The target was a phosphohistidine phosphatase from Sphingobacteriaceae, possibly one domain of it: MILEVGANKEITMIKDLFLIRHAESNHPSGVKDFDRPLNDKGYMEAREMSDKLANYKLQPELLISSPAKRALSTATIFAEKLHIPAHQIQPENMIYEANASLLLPIINYLPEQYNRVALFGHNPGITEFAGYLSGTYIRNIPTAGIIHIRFTTEWKMISAGSGEIKWEAST

The starting design was a 73-residue minibinder: QIPKEFLTEENIKLFKKQVKIIEKELDKGNEKFKEILKKIRKNLGEENEEFLEIFSFSLYQVFAYLVEKRREQ

In silico complex, binder last:
């Protein structure tokens, strides 16, 4: 979002990041971690939390997700509720098992045309990342939990402590 | 985990100084930590973005550890 300020037509960039932890998953024997599916509670969590985001004052325009089954399944449920076509969910391999230092470049290289982006990821990395970006201690993001962080910079300039938490939601 | 190329005597001393500040003022929590991050960014600026990023991430990990440790008391 671009804001005009004052008589000098100064433009301030507003970027909104929604950090979303995948919903609760199953642990069936013989299934690789990457392929673990959501359980019944996880589907209900994702539906409930996607409803909350759909009723929030701002919604993401781009969804990026870990390619792990549980994260993509969560993102798909959100995309349906938000009326975002499924092909607009962008899988990003680097999110899988990433810590905060690996997540930062993903955010820094986001296309500047998008101003509101959701990232679907995993703990502990996504909780660490939210804390790192905001400079705020965050103990835990629960499954399907959402943290909205706002920045007044371009994506490429986002760094430690540069964001402000605007909203936290959980089931 | 700070990469070995950043473990100079100067950098270790700077890091330990910031950790001491964080420990001493832990009761001020998030506001003090955000203040520390802003000062580090201003002082280091664009001179070494990789170092700034690694330093800041390592400090956040220490801050989070200390907050959690205090809660366990």
């Amino acid at each position: 979002m671009i804001l005009e300020v004052g008589a000098n037509k100064e433009i301030t960039m507003i970027k909104d990041l929604f950090l979303i932890r995948h919903a609760e998953s199953n642990h069936p024997s013989g299934v690789k971690d990457f392929d673990r599916p959501l359980n019944d509670k996880g589907y209900m969590e994702a539906r409930e939390m996607s409803d909350k985001l759909a009723n929030y004052k701002l919604q993401p325009e781009l969804l990026i997700s870990s390619p792990a089954k549980r994260a993509l399944s969560t993102a798909t449920i959100f995309a349906e509720k938000l009326h975002i076509p499924a092909h607009q969910i962008q899988p990003e391999n680097m999110i899988y098992e990433a810590n905060a230092s690996l997540l930062l470049p993903i955010i820094n290289y986001l296309p500047e045309q998008y101003n509101r982006v959701a990232l679907f990821g995993h703990n502990p990395g996504i909780t660490e990342f939210a804390g790192y970006l905001s400079g705020t201690y965050i103990r835990n993001i629960p499954t399907a939990g959402i943290i909205h962080i706002r920045f007044t910079t371009e994506w490429k300039m986002i760094s430690a402590g540069s964001g402000e938490i605007k909203w936290e939601a959980s089931t | 985990q700070i990469p070995k190329e950043f473990l100079t005597e100067e950098n270790i001393k700077l890091f330990k100084k910031q950790v001491k500040i964080i420990e001493k003022e832990l009761d001020k929590g998030n506001e003090k930590f955000k203040e520390i991050l802003k000062k580090i960014r201003k002082n280091l600026g664009e001179e070494n973005e990789e170092f700034l990023e690694i330093f800041s991430f390592s400090l956040y990990q220490v801050f989070a550890y200390l907050v959690e440790k205090r809660r366990e008391q």

The site included the target's helical residues Ala100, Glu128, Gly131 and Tyr132, and loop residues Gly135 to Tyr137 and Ala160. All structures and binding outcomes here were predicted by computation, and none was measured. Each variant made swaps in the incumbent, the best binder so far, and was compared with it.

## Variant 1

p.Arg41Val/p.Tyr60Lys was predicted to be severely damaging, and no reliable binding arrangement emerged. Arg41, in binder helix 2, had hydrogen-bonded to target Ser159. Tyr60, in helix 3, had rested against target Glu128, Gly131 and Tyr132. Valine cannot make that bond and lysine has no flat ring, so either swap could have been responsible.

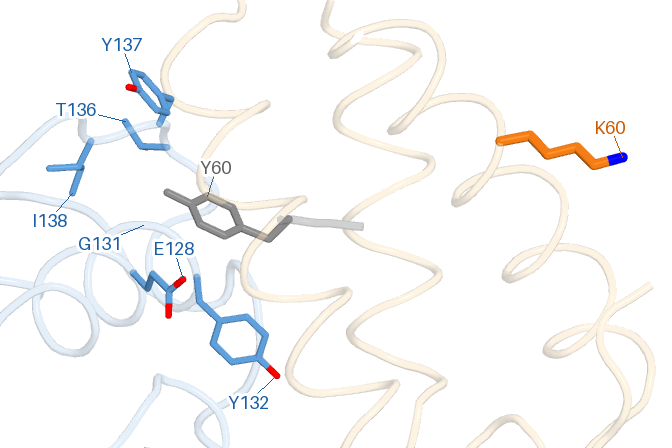
p.Tyr60Lys overlaid on the earlier pose near target Glu128, Gly131 and Tyr132, with the old side chain gray, the new orange and target residues blue. These views use one predicted model apiece and draw its polar contacts as dashes; the discussion ignores those that don't recur across predictions.

## Variant 2

The modelled interaction became far weaker with p.Asn30Phe/p.Ser56Met, leaving the binder's placement uncertain. Loop residue Asn30 had touched target Thr136 and hydrogen-bonded to the Tyr137 backbone, while Ser56 in helix 3 had grazed target Tyr132 and Ala160. Larger, nonpolar side chains may have crowded either spot.

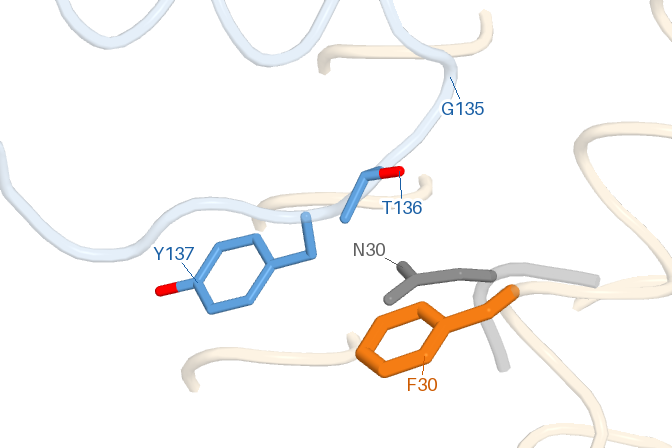
p.Asn30Phe overlaid on the earlier pose beside target Thr136 and Tyr137.

## Variant 3

p.Phe57Pro was predicted to be highly damaging and gave no dependable complex. Phe57 had covered target Ala100 and Tyr132. Proline lacks both that reach and a backbone amide hydrogen, so it probably disturbed helix 3 as well as the packing.

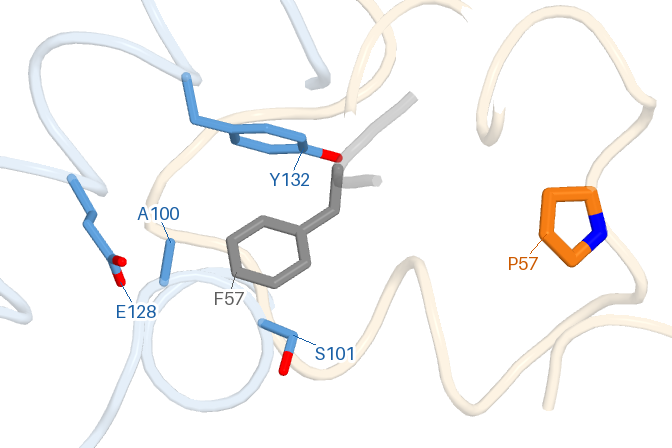
p.Phe57Pro overlaid on the earlier pose near target Ala100 and Tyr132.

## Variant 4

With p.Phe33His, the modelled interaction grew much stronger, and this became the incumbent. Like phenylalanine, histidine lay against target Gly135 from helix 2, but residues 33 and 34 now also made backbone-to-backbone hydrogen bonds with that glycine. Binder Lys34 shifted its packing from target Gly135 to Gly161, Ser56 hydrogen-bonded to target Tyr132, and Asn30 lost its contacts. The gain plausibly came from this reseating more than from histidine's own chemistry.

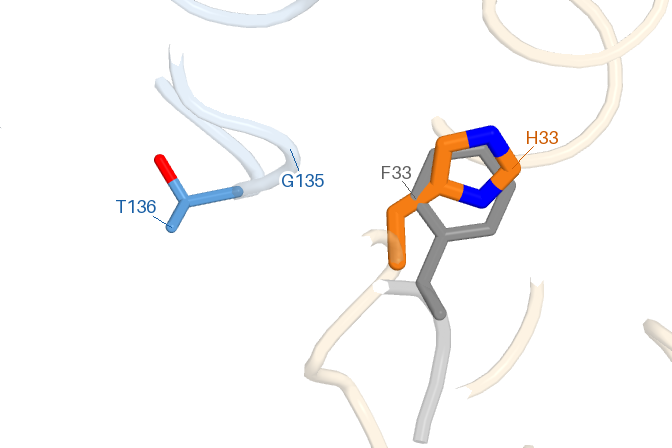
p.Phe33His beside target Gly135 and Thr136.

## Variant 5

p.His33Tyr/p.Tyr60His was predicted to be damaging. Tyr33 kept histidine's contacts with target Gly135. His60 preserved a hydrogen bond that Tyr60 made to the target's Thr136 backbone and added another to Gly131, but no longer leaned on Glu128. The smaller ring was the likelier cause, though neither swap was isolated.

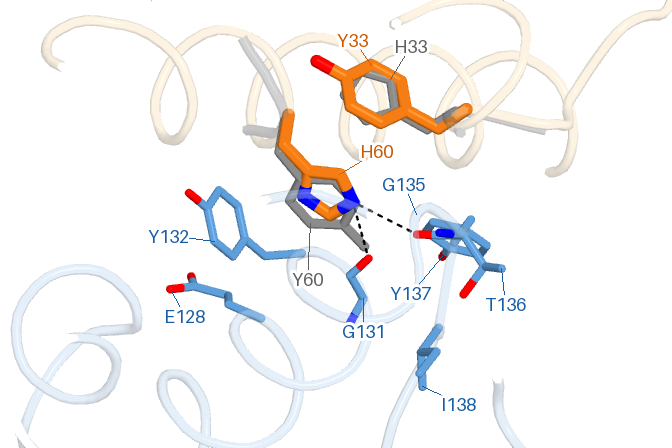
p.His33Tyr/p.Tyr60His with target Glu128, Gly131, Tyr132, Gly135 and Thr136.

## Variant 6

p.Leu37Phe/p.Phe57Ile made the modelled interaction much weaker, and the binder could not be placed reliably. Leu37 in helix 2 had sat against target Ala160, and Phe57 against target Ala100 and Tyr132. Either extra bulk at 37 or the missing ring at 57 might have spoiled the fit.

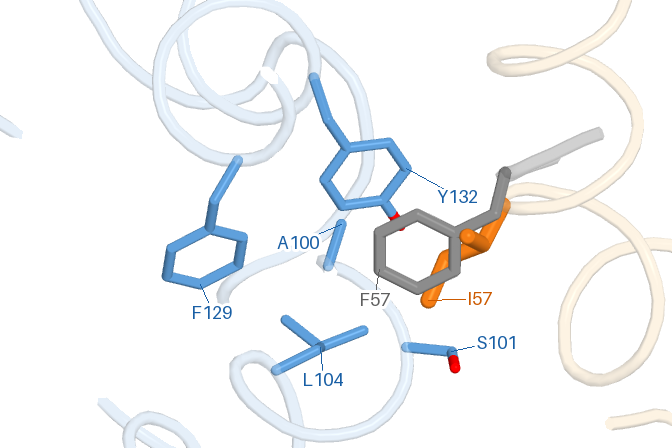
p.Phe57Ile near target Ala100, Ser101 and Tyr132.

## Variant 7

p.Phe57Ile/p.Gln61Arg was predicted to be advantageous and became the incumbent. Ile57 retained target Ala100 and Tyr132 and also touched Ser101. In helix 3, Gln61 had hydrogen-bonded to target Glu128, whereas Arg61 lay along it and formed a salt bridge, pairing opposite charges. With isoleucine accommodated here, p.Leu37Phe looked the likelier problem in variant 6.

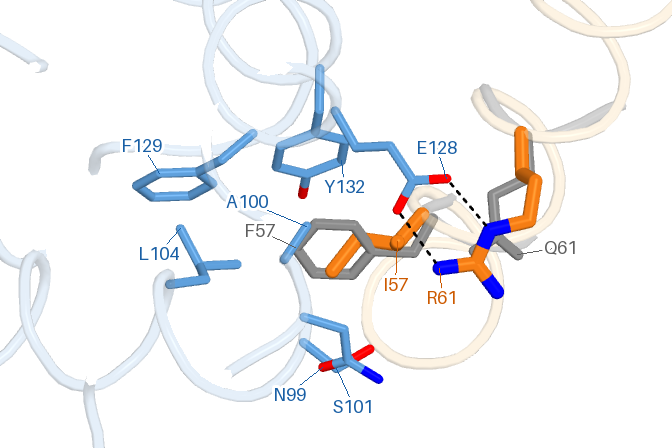
p.Phe57Ile/p.Gln61Arg facing target Ala100, Ser101, Glu128 and Tyr132.

## Variant 8

The prediction for p.Ile40Phe was severely damaging. Neither side chain at this helix 2 position touched the target consistently, yet the binder shifted. His33 lost its hold on target Gly135, and Lys34 lost its backbone bond there. The larger ring may have upset the binder's internal packing.

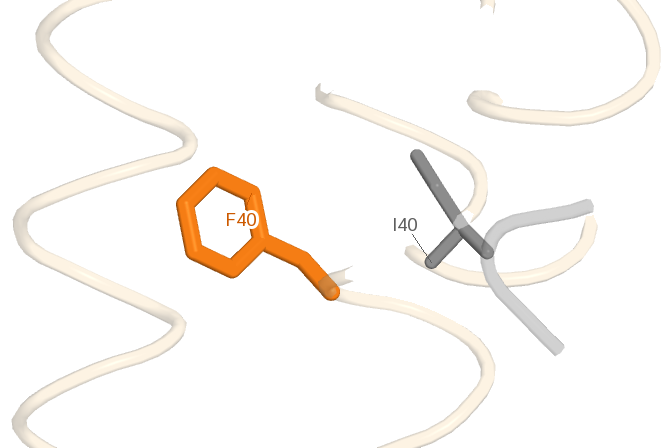
p.Ile40Phe with the old binder overlaid on the new pose and no target residue near enough to draw.

## Variant 9

Under p.Glu5Ser/p.Lys34Asp, the modelled interaction weakened greatly. Loop position 5 had no lasting target contact before or after. Asp34 kept the backbone bond to target Gly135 but lost lysine's packing against Gly135 and Gly161 and its hydrogen bond to the Gly163 backbone. A short, acidic side chain probably could not replace lysine's reach and donor group.

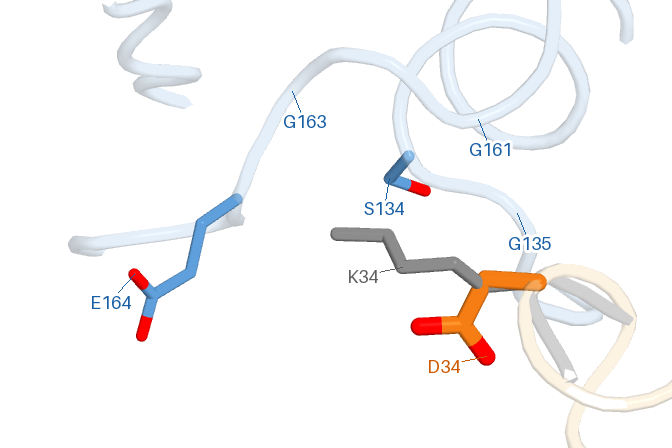
p.Lys34Asp near target Gly135, Gly161 and Gly163.

## Variant 10

p.Lys34Arg/p.Tyr60Trp was predicted to be very damaging, with no trustworthy placement of the binder. Arginine kept the charge and tryptophan the aromatic character, but both were bulkier. Lys34 and Tyr60 had each fitted against target glycines, where the backbone lies exposed and extra volume may have been hard to accommodate.

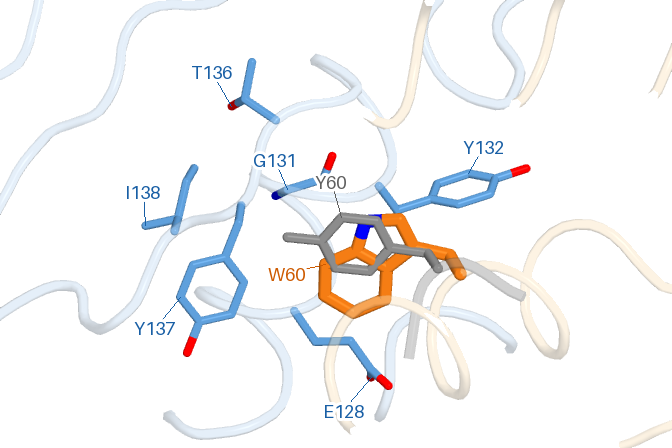
p.Tyr60Trp near target Glu128, Gly131, Tyr132 and Thr136.

## Variant 11

The modelled interaction became stronger with p.Lys32Ser/p.His33Phe, which took over as the incumbent. Ser32, in a binder loop, only brushed target Gly135, as lysine had. The restored Phe33 kept histidine's packing and backbone bond there, so that bond did not require histidine. The contacts did not explain the gain.

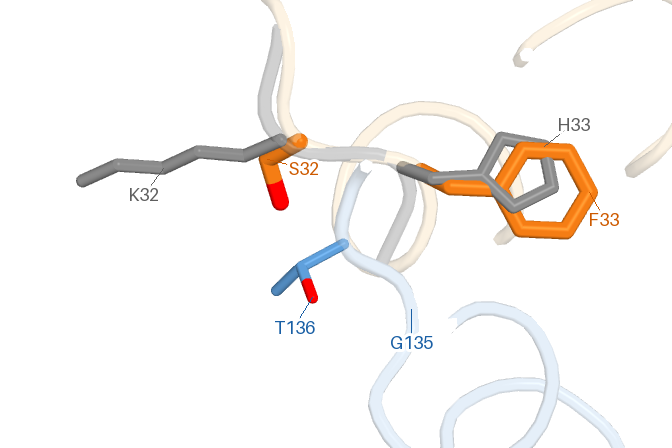
p.Lys32Ser/p.His33Phe beside target Gly135 and Thr136.

## Variant 12

p.Arg61Asn/p.Glu68Ile was predicted to be damaging. Asn61 still touched target Glu128, but a hydrogen bond replaced the salt bridge, and binder Tyr60 lost contact with that glutamate. Ile68 in helix 3 stayed against target Tyr137 without Glu68's hydrogen bond. Either polar loss could have contributed.

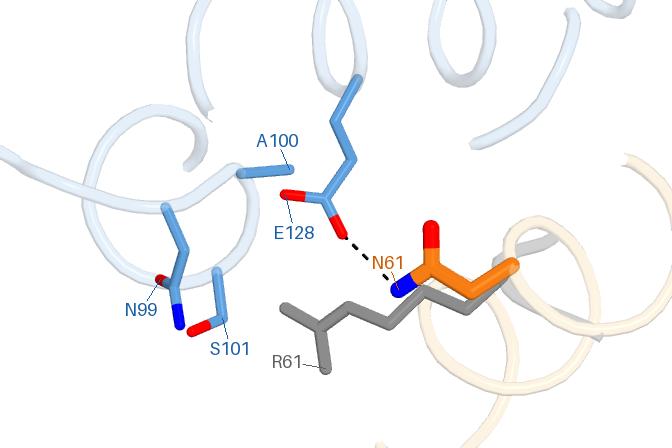
p.Arg61Asn facing target Glu128.

## Variant 13

p.Ser32Gln/p.Arg61Gly left the modelled interaction weaker. Gln32 grazed target Thr136 as well as Gly135, while Gly61 gave up both the packing and the salt bridge with target Glu128. That loss, along with glycine's poor fit in helices, seemed the more probable cause.

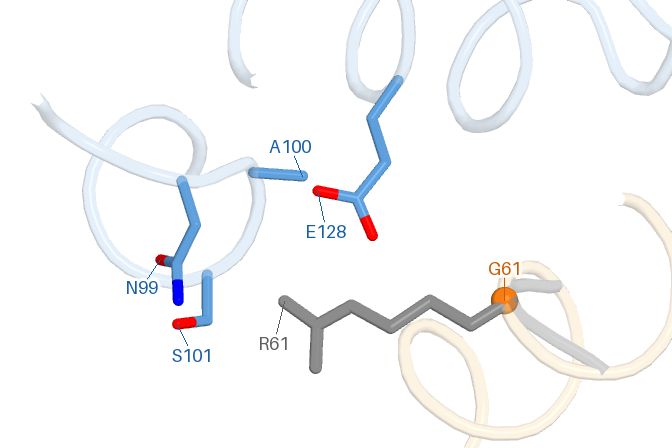
p.Arg61Gly near target Ala100 and Glu128.

## Variant 14

The reversion p.Ile57Phe was predicted to be tolerated, with essentially no change, and the incumbent stayed. Phenylalanine kept target Ala100, Ser101 and Tyr132 and also reached Leu104. Either hydrophobic side chain apparently served, which suggested that Arg61 had supplied the gain in variant 7.

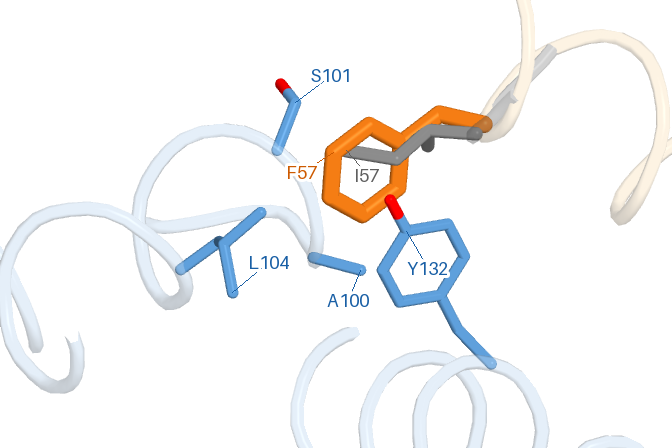
p.Ile57Phe against target Ala100, Ser101, Leu104 and Tyr132.

## Variant 15

p.Tyr60Leu alone made the modelled interaction far weaker, and no credible complex remained. Tyrosine had spanned target Glu128, Gly131 and Tyr132 while hydrogen-bonding to the Thr136 backbone. Leucine has neither a flat ring nor a hydroxyl, so hydrophobicity by itself appeared insufficient.

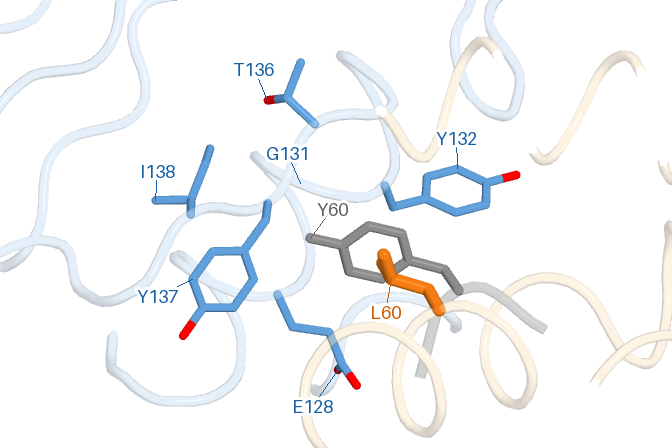
p.Tyr60Leu near target Glu128, Gly131, Tyr132 and Thr136.

## Variant 16

p.Arg61Met/p.Phe63Tyr was predicted to be tolerated, about level with the incumbent, which was kept. Met61 lay along target Glu128 without a salt bridge. In helix 3, Tyr63 kept phenylalanine's contact with target Tyr137, hydrogen-bonded to its backbone and touched Thr136, while binder Glu68 lost its bond to Tyr137. Gains and losses may have cancelled, or a long side chain at 61 may have sufficed.

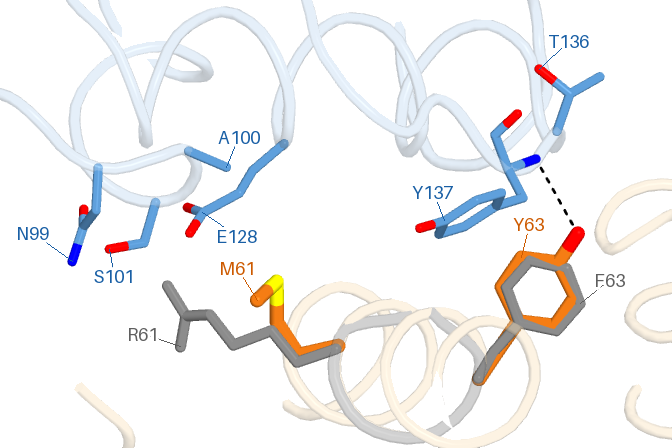
p.Arg61Met/p.Phe63Tyr with target Glu128, Thr136 and Tyr137.

## Variant 17

For p.Tyr60Glu/p.Arg61Gln, the prediction was severely damaging, and the binding arrangement was unresolved. The swaps removed the ring and the positive charge that had met target Glu128, and likely put an acid near it. Earlier incumbents had carried Gln61, so Glu60 was the stronger suspect.

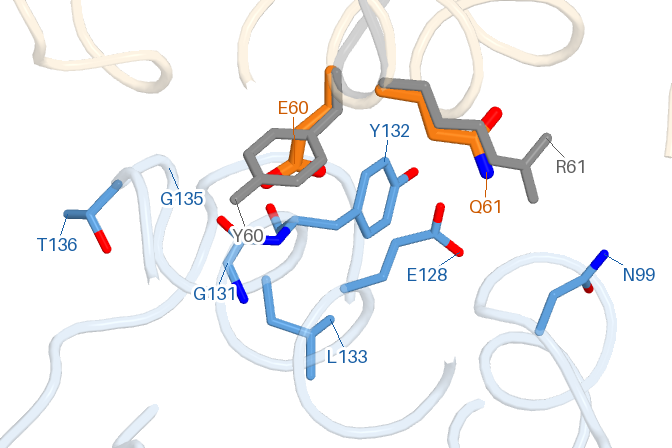
p.Tyr60Glu/p.Arg61Gln overlaid on the earlier pose near target Glu128, Gly131 and Tyr132.

## The final design

The best design was variant 11, which differed from the start by p.Lys32Ser/p.Phe57Ile/p.Gln61Arg: QIPKEFLTEENIKLFKKQVKIIEKELDKGNESFKEILKKIRKNLGEENEEFLEIFSISLYRVFAYLVEKRREQ

Its interface was modelled with confidence, and its predicted binding was far stronger than the starting design's.

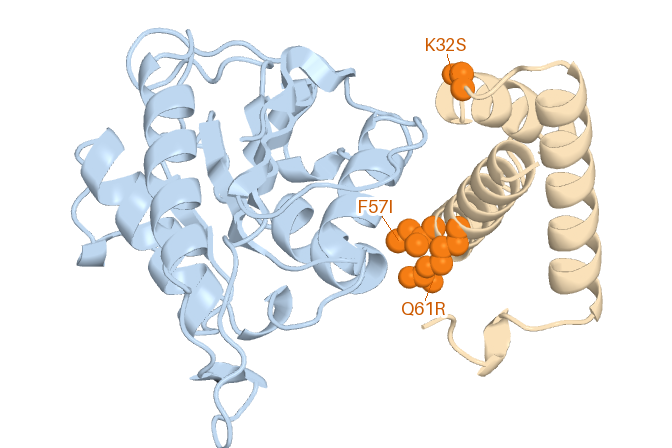
The final complex, with the target pale blue, the binder pale orange and side chains that differ from the start as orange spheres.

## What the predictions favored

Along binder helix 3, the predictions favored tyrosine at 60, with its ring over target Gly131 and Tyr132 and a hydrogen bond to the Thr136 backbone. Every variant replacing it fared worse, though only leucine was tried alone. Position 57 accepted isoleucine or phenylalanine against target Ala100 and Tyr132. Position 61 suited a long side chain along target Glu128, either arginine or, alongside Tyr63, methionine. Binder Ser56 hydrogen-bonded to target Tyr132, while Phe63, Ala64, Val67, Glu68 and Arg71 surrounded target Tyr137.

In helix 2, the favored designs bonded the backbones of 33 and 34 to target Gly135, with phenylalanine or histidine at 33. Lys34 reached target Gly161 and Gly163, and Leu37 met target Ala160.

The predictions argued against proline at 57 and phenylalanine at 40. On the less certain evidence of paired swaps, they also disfavored extra bulk at 37, aspartate at 34 and short side chains at 61.